Scientist: The target is tRNA 2-thiouridine synthesizing protein A from Corynebacterium renale: MHHDGVDKQPVTPPKFHYEWLGGELSCGELLLKLKGVMEENLQPGQIIKMVTGDPGAFIDVPAWCGLTGHELMLRDGHDYYIRFLPHTKGA
The starting binder is a nanobody: QVQLQESGGGLVQAGGSLRLSCAASGRTSSIAAMGWFRQAPGKEREFVATIAWLSGSTYYTDSVKGRFTISRDNAKNTVYLQMNSLKPDDTAVYYCAAAEGYRPGTFRESKIDYWGQGTQVTVSS

Predicted complex (target, then binder):
Amino acid sequence: MHHDGVDKQPVTPPKFHYEWLGGELSCGELLLKLKGVMEENLQPGQIIKMVTGDPGAFIDVPAWCGLTGHELMLRDGHDYYIRFLPHTKGA
Amino acid sequence: QVQLQESGGGLVQAGGSLRLSCAASGRTSSIAAMGWFRQAPGKEREFVATIAWLSGSTYYTDSVKGRFTISRDNAKNTVYLQMNSLKPDDTAVYYCAAAEGYRPGTFRESKIDYWGQGTQVTVSS
Repeated sequence: MHHDGVDKQPVTPPKFHYEWLGGELSCGELLLKLKGVMEENLQPGQIIKMVTGDPGAFIDVPAWCGLTGHELMLRDGHDYYIRFLPHTKGA
Repeated sequence: QVQLQESGGGLVQAGGSLRLSCAASGRTSSIAAMGWFRQAPGKEREFVATIAWLSGSTYYTDSVKGRFTISRDNAKNTVYLQMNSLKPDDTAVYYCAAAEGYRPGTFRESKIDYWGQGTQVTVSS
């Protein structure tokens, strides 16, 4: 059991400003490309929907958001909704 | 690593209809959106229509709204452009385009990752 039962809204994902498909990328390459995509395409506070089938993303994306200061708003299956917050931590 | 193949272009009388197809092949799992641009003689290439691959949301340039319909067949990795009520001003080379990222409501030429070779549409008056 884990602490994910409160305030879950699986049928109403956040509105997003950019959608990006990671395709066959995984691990560090996925996150490096994600970083570049966010920096090129988003203003601070805007949300990317990143779609990835990489099974490691379930662990890697939340950890990466913690390190960078970006906000993981929702994970819904293969869909990761991330708020771009480049000025809050080591952005 | 993605190839796009258009078909369905040709000569048609004003008021007529034409359906373009664009089949994507290769590493298509990274395609977030597909769509169409067109280029008339002596003009810049311009956006026509786009469809978000996963959601099916569509967006059109104003001059084609109500006349053109973009649709998709995800199983065939194919998009279609149904063009009705064609006008001579619609005469152009139509290019299929695909992008790995998608901003709802826009499909900018500078963000296109893959282009087809184009198919000629000529609308006679």
Residues are numbered sequentially along each chain, not by an antibody scheme. The structures and the outcomes alike come from a structure prediction model, and no binding was measured. The first round makes two swaps in the binder, R27→I in CDR1 and E100→D in CDR3. Does R27→I/E100→D improve complementarity at the interface with the target?

Colleague: Yes, predicted binding improves, and both swaps are carried forward. R27 forms a salt bridge with the target's E24, while I27 only rests against that residue. At 100, the binder's backbone hydrogen bond to the target's L21 survives the change. Losing a salt bridge would not normally help, so the contacts don't explain the gain, and the pair can't be separated.

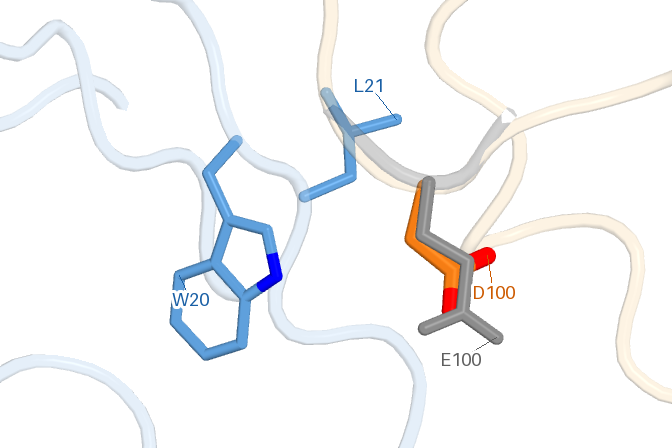
Close-up of E100→D, with the old side chain in gray, the new one in orange and the target's W20 and L21 in blue. The close-ups each come from a single predicted structure, whose polar contacts are dashed; the description keeps to bonds found in a majority of the models.

Scientist: Next come two neighbours in CDR3, G101→S and Y102→H. Does G101→S/Y102→H weaken the interaction between the binder and the target?

Colleague: Yes, the model predicts a far weaker interaction, so the running best stays. There, G101 lies lightly against the target's Y18, E19 and W20, and Y102 makes a backbone hydrogen bond to E19. The model can't place either new residue with confidence. Histidine is smaller than tyrosine and lacks its hydroxyl, which may matter, but the serine beside it could be just as responsible.

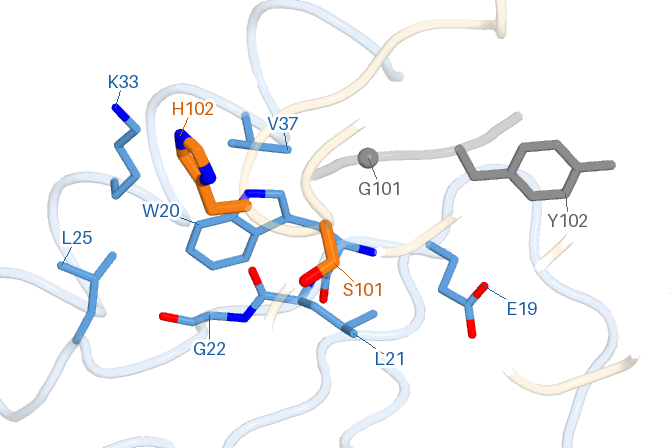
Close-up of G101→S/Y102→H, laid onto the earlier design's pose, near the target's E19, W20 and L21.

Scientist: Now position 102 by itself: Y102→K, an aromatic side chain traded for a flexible, positively charged one. Would it likely compromise the hold of the binder on the target?

Colleague: Yes, likely compromising it badly, by the prediction, and the swap is dropped. Y102's backbone hydrogen bond to the target's E19 is no longer modelled with any confidence. A positive charge near a glutamate sounds favorable, but lysine has no aromatic ring, and that is probably the greater loss. With only one swap made, the drop belongs to this position.

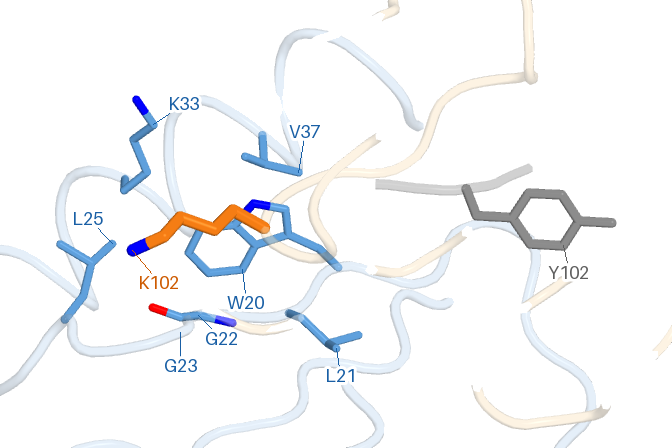
Close-up of Y102→K, laid onto the earlier design's pose, near the target's W20, L21 and G22.

Scientist: This round pairs S30→G in CDR1 with D100→H in CDR3. Verdict on S30→G/D100→H?

Colleague: Beneficial, as predicted, and both swaps join the running best. Residue 30 has the same light contact with the target's L21 and G23 before and after. H100 keeps the backbone hydrogen bond to L21. The visible change is at the binder's Y102, whose side chain now also hydrogen-bonds to the target's E19 and lies against it. Those extra contacts probably help, though nothing shows which swap brings them.

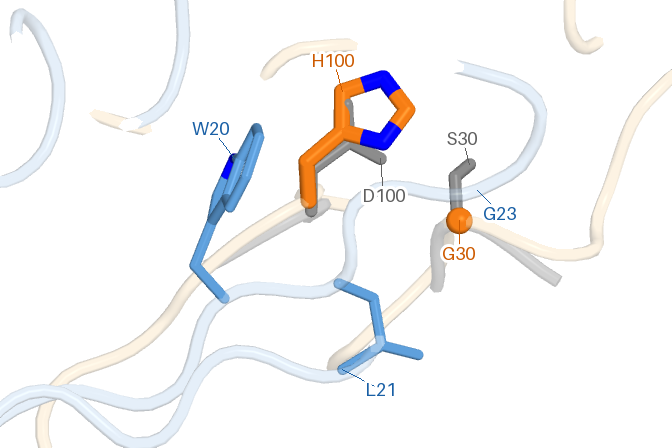
Close-up of S30→G/D100→H, with the target's W20, L21 and G23.

Scientist: Then S29→R in CDR1, small and polar to long and charged, together with P104→S in CDR3. In the computational model, does S29→R/P104→S tighten or loosen the complex with the target?

Colleague: It loosens the modelled complex by a large margin, and neither swap is kept. S29 hydrogen-bonds to the target's E24, and P104 sits against the target's F16. Neither replacement gets a reliable position. Arginine's charge is opposite to that of E24, so charge alone doesn't predict this result. Serine's small size may be what suits position 29, but P104 changes too.

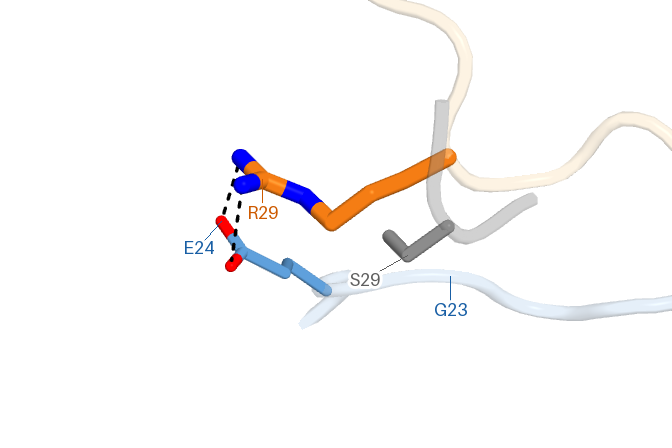
Close-up of S29→R, with the target's G23 and E24.

Scientist: A single swap in CDR1 now, A32→L, which keeps the side chain nonpolar but enlarges it. Describe how the A32→L variant binds the target compared with the running best.

Colleague: It is predicted to bind far more weakly than the running best, so A32 stays. The alanine makes slight contact with the target's E19 and L21, and the model is unsure where the leucine goes. Polarity hardly changes here, so the likely problem is size: there may be no room for a larger side chain.

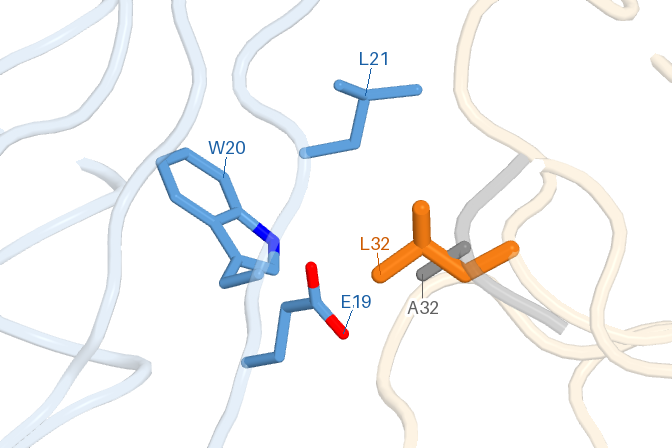
Close-up of A32→L, with the target's E19, W20 and L21.

Scientist: Back in CDR3, H100→G comes with Y102→L. Does H100→G/Y102→L improve complementarity at the interface with the target?

Colleague: No, predicted binding worsens greatly, and the running best is unchanged. H100 has its backbone hydrogen bond to the target's L21, while Y102 holds E19 through backbone and side chain together. Neither set of contacts is modelled with confidence afterwards. Leucine's side chain can't hydrogen-bond to a glutamate, a plausible part of the loss, but the glycine may contribute too.

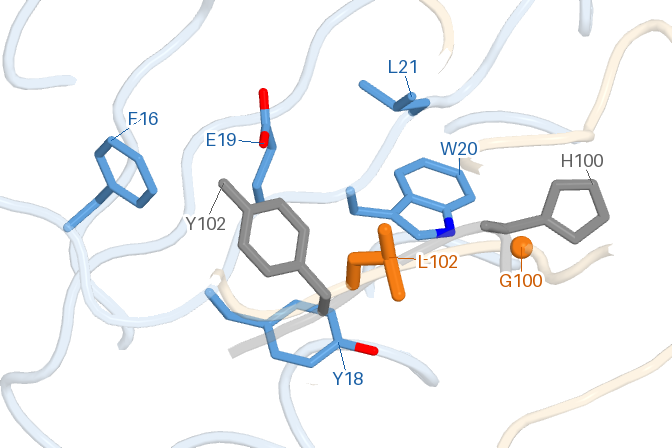
Close-up of H100→G/Y102→L, with the target's F16, Y18, E19, W20 and L21.

Scientist: In CDR1, I27→V trims a nonpolar side chain, and S29→F puts an aromatic ring in place of a small polar group. Does I27→V/S29→F weaken the interaction between the binder and the target?

Colleague: Yes, it is predicted to weaken it severely, and both swaps are rejected. I27 rests on the target's E24, but V27 has no lasting contact. F29 does lie against G23 and E24, yet the hydrogen bond from S29 to E24 is gone, and so is the one from the binder's Y102 side chain to E19. Phenylalanine has no polar group to offer E24, which may be part of the cost.

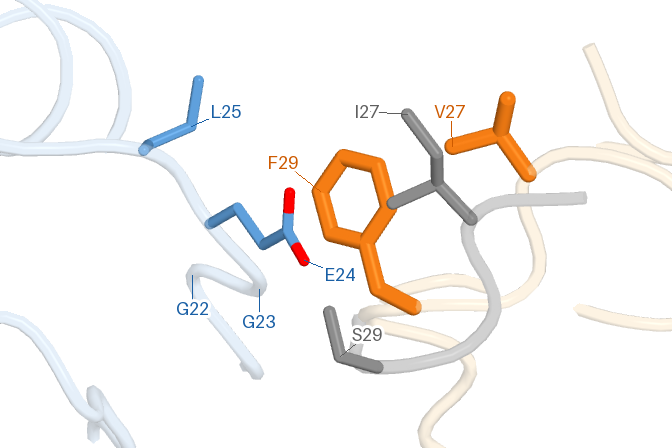
Close-up of I27→V/S29→F, with the target's G22, G23, E24 and L25.

Scientist: M34→R, also in CDR1, replaces a nonpolar side chain with a charged one. Would M34→R likely compromise the hold of the binder on the target?

Colleague: Unlikely; the hold is predicted to tighten, and by a large margin. R34 enters the running best. Neither M34 nor R34 has a steady contact with the target. The one listed change is at the binder's P104, which now reaches the target's H17. That seems little to account for so large a gain, so the contacts leave it mostly unexplained.

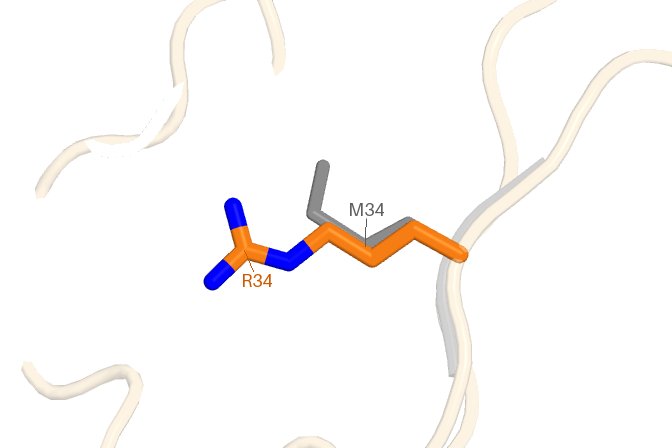
Close-up of M34→R, where no target residue is close enough to be drawn.

Scientist: R103→H in CDR3 shortens a charged side chain and gives it a ring. Verdict on R103→H?

Colleague: Neutral: predicted binding is about the same, and the running best keeps R103. The arginine's side chain hydrogen-bonds to the backbone of the target's N41. The histidine bonds to the backbone of H17 instead and lies against Y18 and N41. One polar contact probably stands in for another, with the ring's new contacts adding no clear benefit.

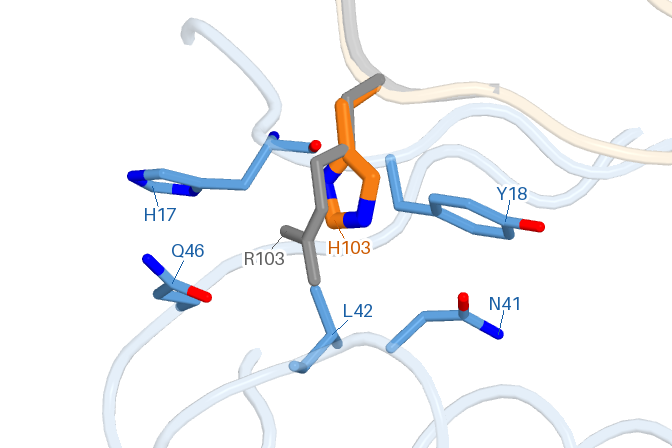
Close-up of R103→H, with the target's H17, Y18, N41, L42 and Q46.

Scientist: Now I27→P in CDR1 and G101→S in CDR3. In the computational model, does I27→P/G101→S tighten or loosen the complex with the target?

Colleague: It loosens the modelled complex greatly, so I27 and G101 remain. I27's contact with the target's E24 and G101's light touch on Y18, E19 and W20 both give way to uncertain placements. Glycine is the smallest residue, so even serine may be too large at 101. The proline changes at the same time, however, and the fault can't be assigned.

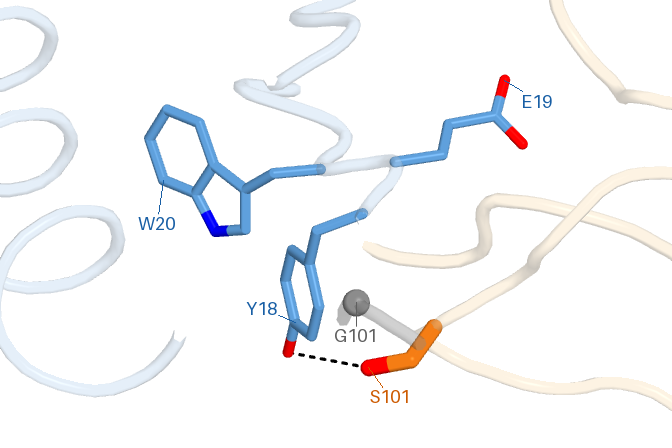
Close-up of G101→S, with the target's Y18, E19 and W20.

Scientist: Two CDR3 neighbours next, R103→W and P104→L. Describe how the R103→W/P104→L variant binds the target compared with the running best.

Colleague: It is predicted to bind far more weakly than the running best, and neither swap is retained. Yet the contacts look respectable. W103 keeps the hydrogen bond to the backbone of the target's N41 and adds contact with Y18 and N41. L104 still touches F16 and gains a backbone hydrogen bond to H17, though its side chain no longer rests on H17. The contacts don't explain so large a drop.

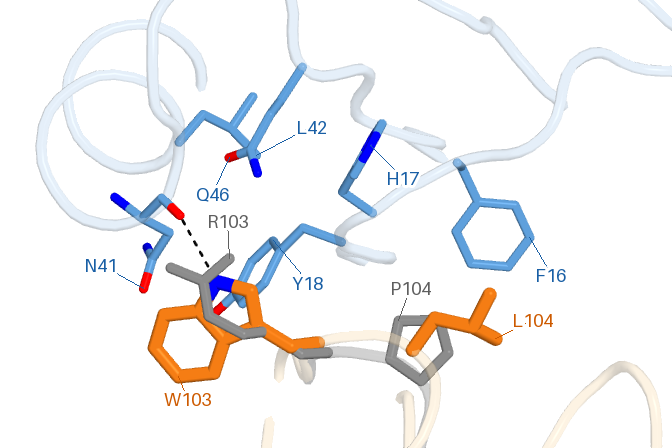
Close-up of R103→W/P104→L, with the target's F16, H17, Y18, N41, L42 and Q46.

Scientist: I31→L in CDR1 is a near-equal trade, while L54→Y in CDR2 brings in a larger, more polar side chain. Does I31→L/L54→Y improve complementarity at the interface with the target?

Colleague: No, predicted binding worsens by a wide margin, and the running best keeps I31 and L54. Residue 31 grazes the target's L21 either way. L54 covers both L21 and V51, whereas Y54 reaches only L21. Losing nonpolar contact with V51 is the likeliest reason, although the paired design doesn't prove it.

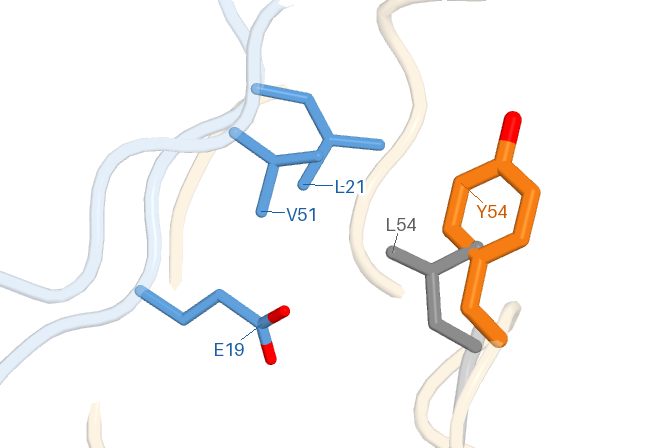
Close-up of L54→Y, with the target's E19, L21 and V51.

Scientist: I31→Q makes that CDR1 position polar, and P104→G strips the side chain from a CDR3 position. Does I31→Q/P104→G weaken the interaction between the binder and the target?

Colleague: Yes, the predicted interaction is much weaker, and both swaps are set aside. I31's slight contact with the target's L21 and P104's contacts with F16 and H17 are replaced by poses the model doesn't trust. Glycine has no side chain to set against F16 and H17, which probably hurts. Glutamine's share is unknown.

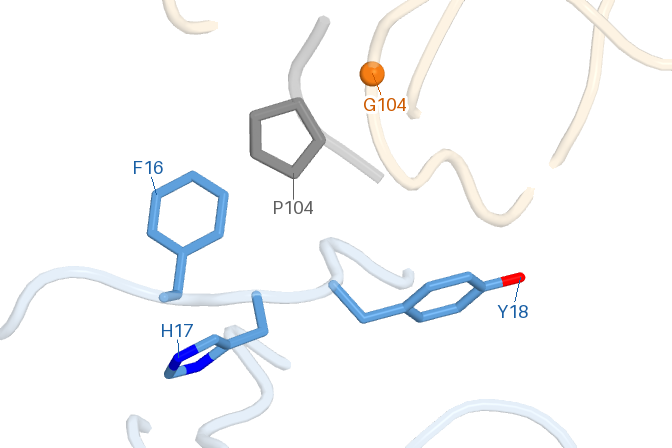
Close-up of P104→G, with the target's F16, H17 and Y18.

Scientist: In CDR3, H100→Y enlarges a ring, and K111→E reverses a charge. Would H100→Y/K111→E likely compromise the hold of the binder on the target?

Colleague: Yes, likely compromising it, with a plain predicted loss, so H100 and K111 stay. Y100 loses the backbone hydrogen bond to the target's L21 and only brushes E19 and W20. E111 no longer reaches N41, to which K111 hydrogen-bonds. Elsewhere, I27 and S29 let go of E24, and Y102 gives up its side-chain bond to E19 while gaining contact with F16. So many lost contacts fit a weaker complex, but they don't show which swap is to blame.

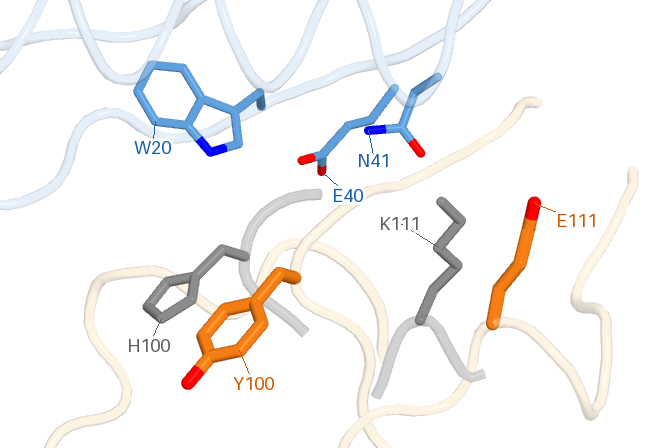
Close-up of H100→Y/K111→E, with the target's W20, E40 and N41.

Scientist: This round fills in two glycines, G30→L in CDR1 and G101→V in CDR3. Verdict on G30→L/G101→V?

Colleague: Detrimental, with a large predicted loss, and both glycines stay. G30 lightly meets the target's L21 and G23, and G101 does the same with Y18, E19 and W20. Neither bulkier residue is placed with confidence. Both sites may be too tight for larger side chains, though one of them could account for the whole effect.

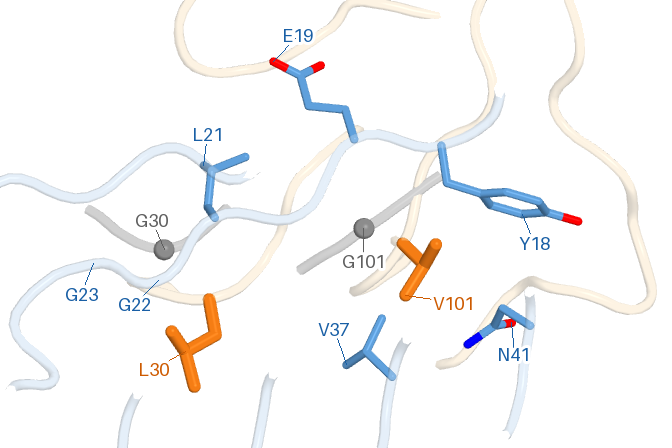
Close-up of G30→L/G101→V, with the target's Y18, E19, L21, G22, G23, V37 and N41.

Scientist: Position 102 again, alone: Y102→S keeps a hydroxyl but drops the ring. In the computational model, does Y102→S tighten or loosen the complex with the target?

Colleague: It loosens the modelled complex by a large margin, and Y102 is kept. This case is informative because S102 retains the backbone hydrogen bond to the target's E19. What disappears is the side chain's own hydrogen bond to E19 and its contact there. So the backbone bond alone doesn't seem to be enough, and the large tyrosine side chain probably matters in its own right.

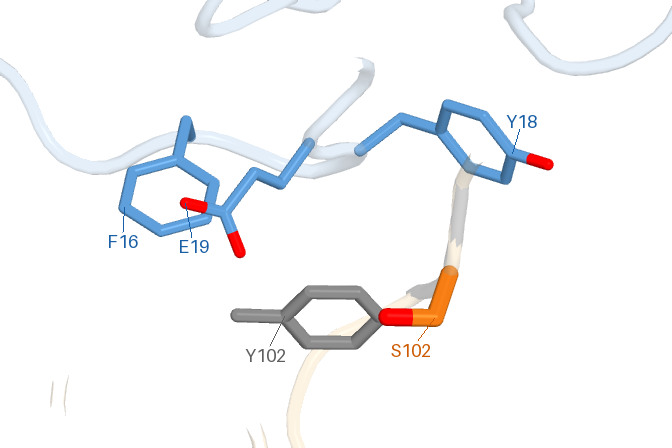
Close-up of Y102→S, with the target's F16, Y18 and E19.

Scientist: And S29→V in CDR1 with P104→Y in CDR3. Describe how the S29→V/P104→Y variant binds the target compared with the running best.

Colleague: It is predicted to bind far more weakly than the running best, so neither swap is carried forward. S29's hydrogen bond to the target's E24 and P104's contacts with F16 and H17 are both lost to uncertain poses. Valine is close to serine in size but can't hydrogen-bond through its side chain, a likely part of the loss. The tyrosine may add to it.

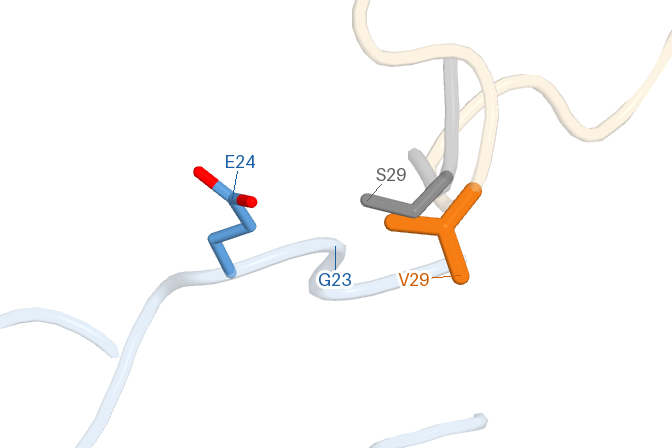
Close-up of S29→V, with the target's G23 and E24.

Scientist: Which design stands as the overall best?

Colleague: The one reached with M34→R. It carries R27→I, S30→G, M34→R and E100→H, the last by way of aspartate, and its predicted binding is far better than the starting design's.
The final sequence: QVQLQESGGGLVQAGGSLRLSCAASGITSGIAARGWFRQAPGKEREFVATIAWLSGSTYYTDSVKGRFTISRDNAKNTVYLQMNSLKPDDTAVYYCAAAHGYRPGTFRESKIDYWGQGTQVTVSS

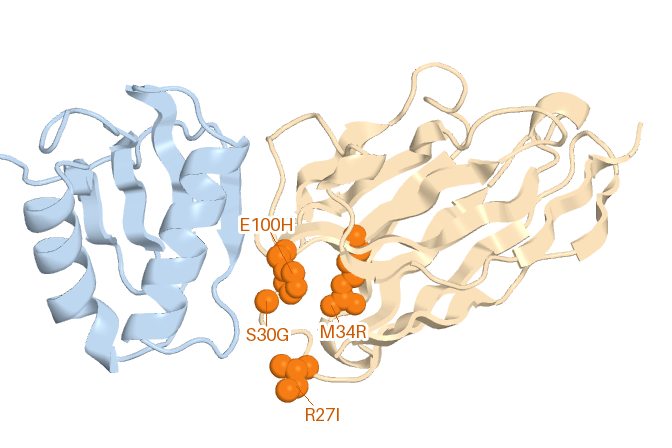
The whole final complex, with the target in pale blue, the binder in pale orange and the side chains that differ from the start as orange spheres.

Scientist: So what does this target want from a binder?

Colleague: Above all, the predictions favor a tyrosine at 102, set against the target's E19. Lysine and serine each fail there alone, so neither charge nor a small hydroxyl replaces the full side chain. They also favor a small residue at 32, beside L21, where leucine alone is costly.

The other lessons are less certain, because the swaps came in pairs. Glycine looks best at 101, since every round that replaces it does far worse. Serine looks best at 29, where it hydrogen-bonds to E24; arginine, phenylalanine and valine all appear in failed pairs. Proline at 104 meets F16 and H17, and none of its four replacements comes through, though each had a partner. Leucine at 54 offers a nonpolar side chain to L21 and V51, and lysine at 111 reaches N41.

Some positions are more forgiving. At 103, arginine and histidine are predicted to do about equally well, each with a polar contact to the target's backbone. At 100, acids and histidine all keep the backbone bond to L21, whereas the pairs with glycine or tyrosine there do worse.

The predictions advise against adding bulk at 32, and probably at 30 and 101, and against giving up the polar contacts to E19 and E24. Two gains should be used with care: isoleucine at 27 arrived with a second swap, and arginine at 34 helps greatly without touching the target, for reasons the contacts don't reveal.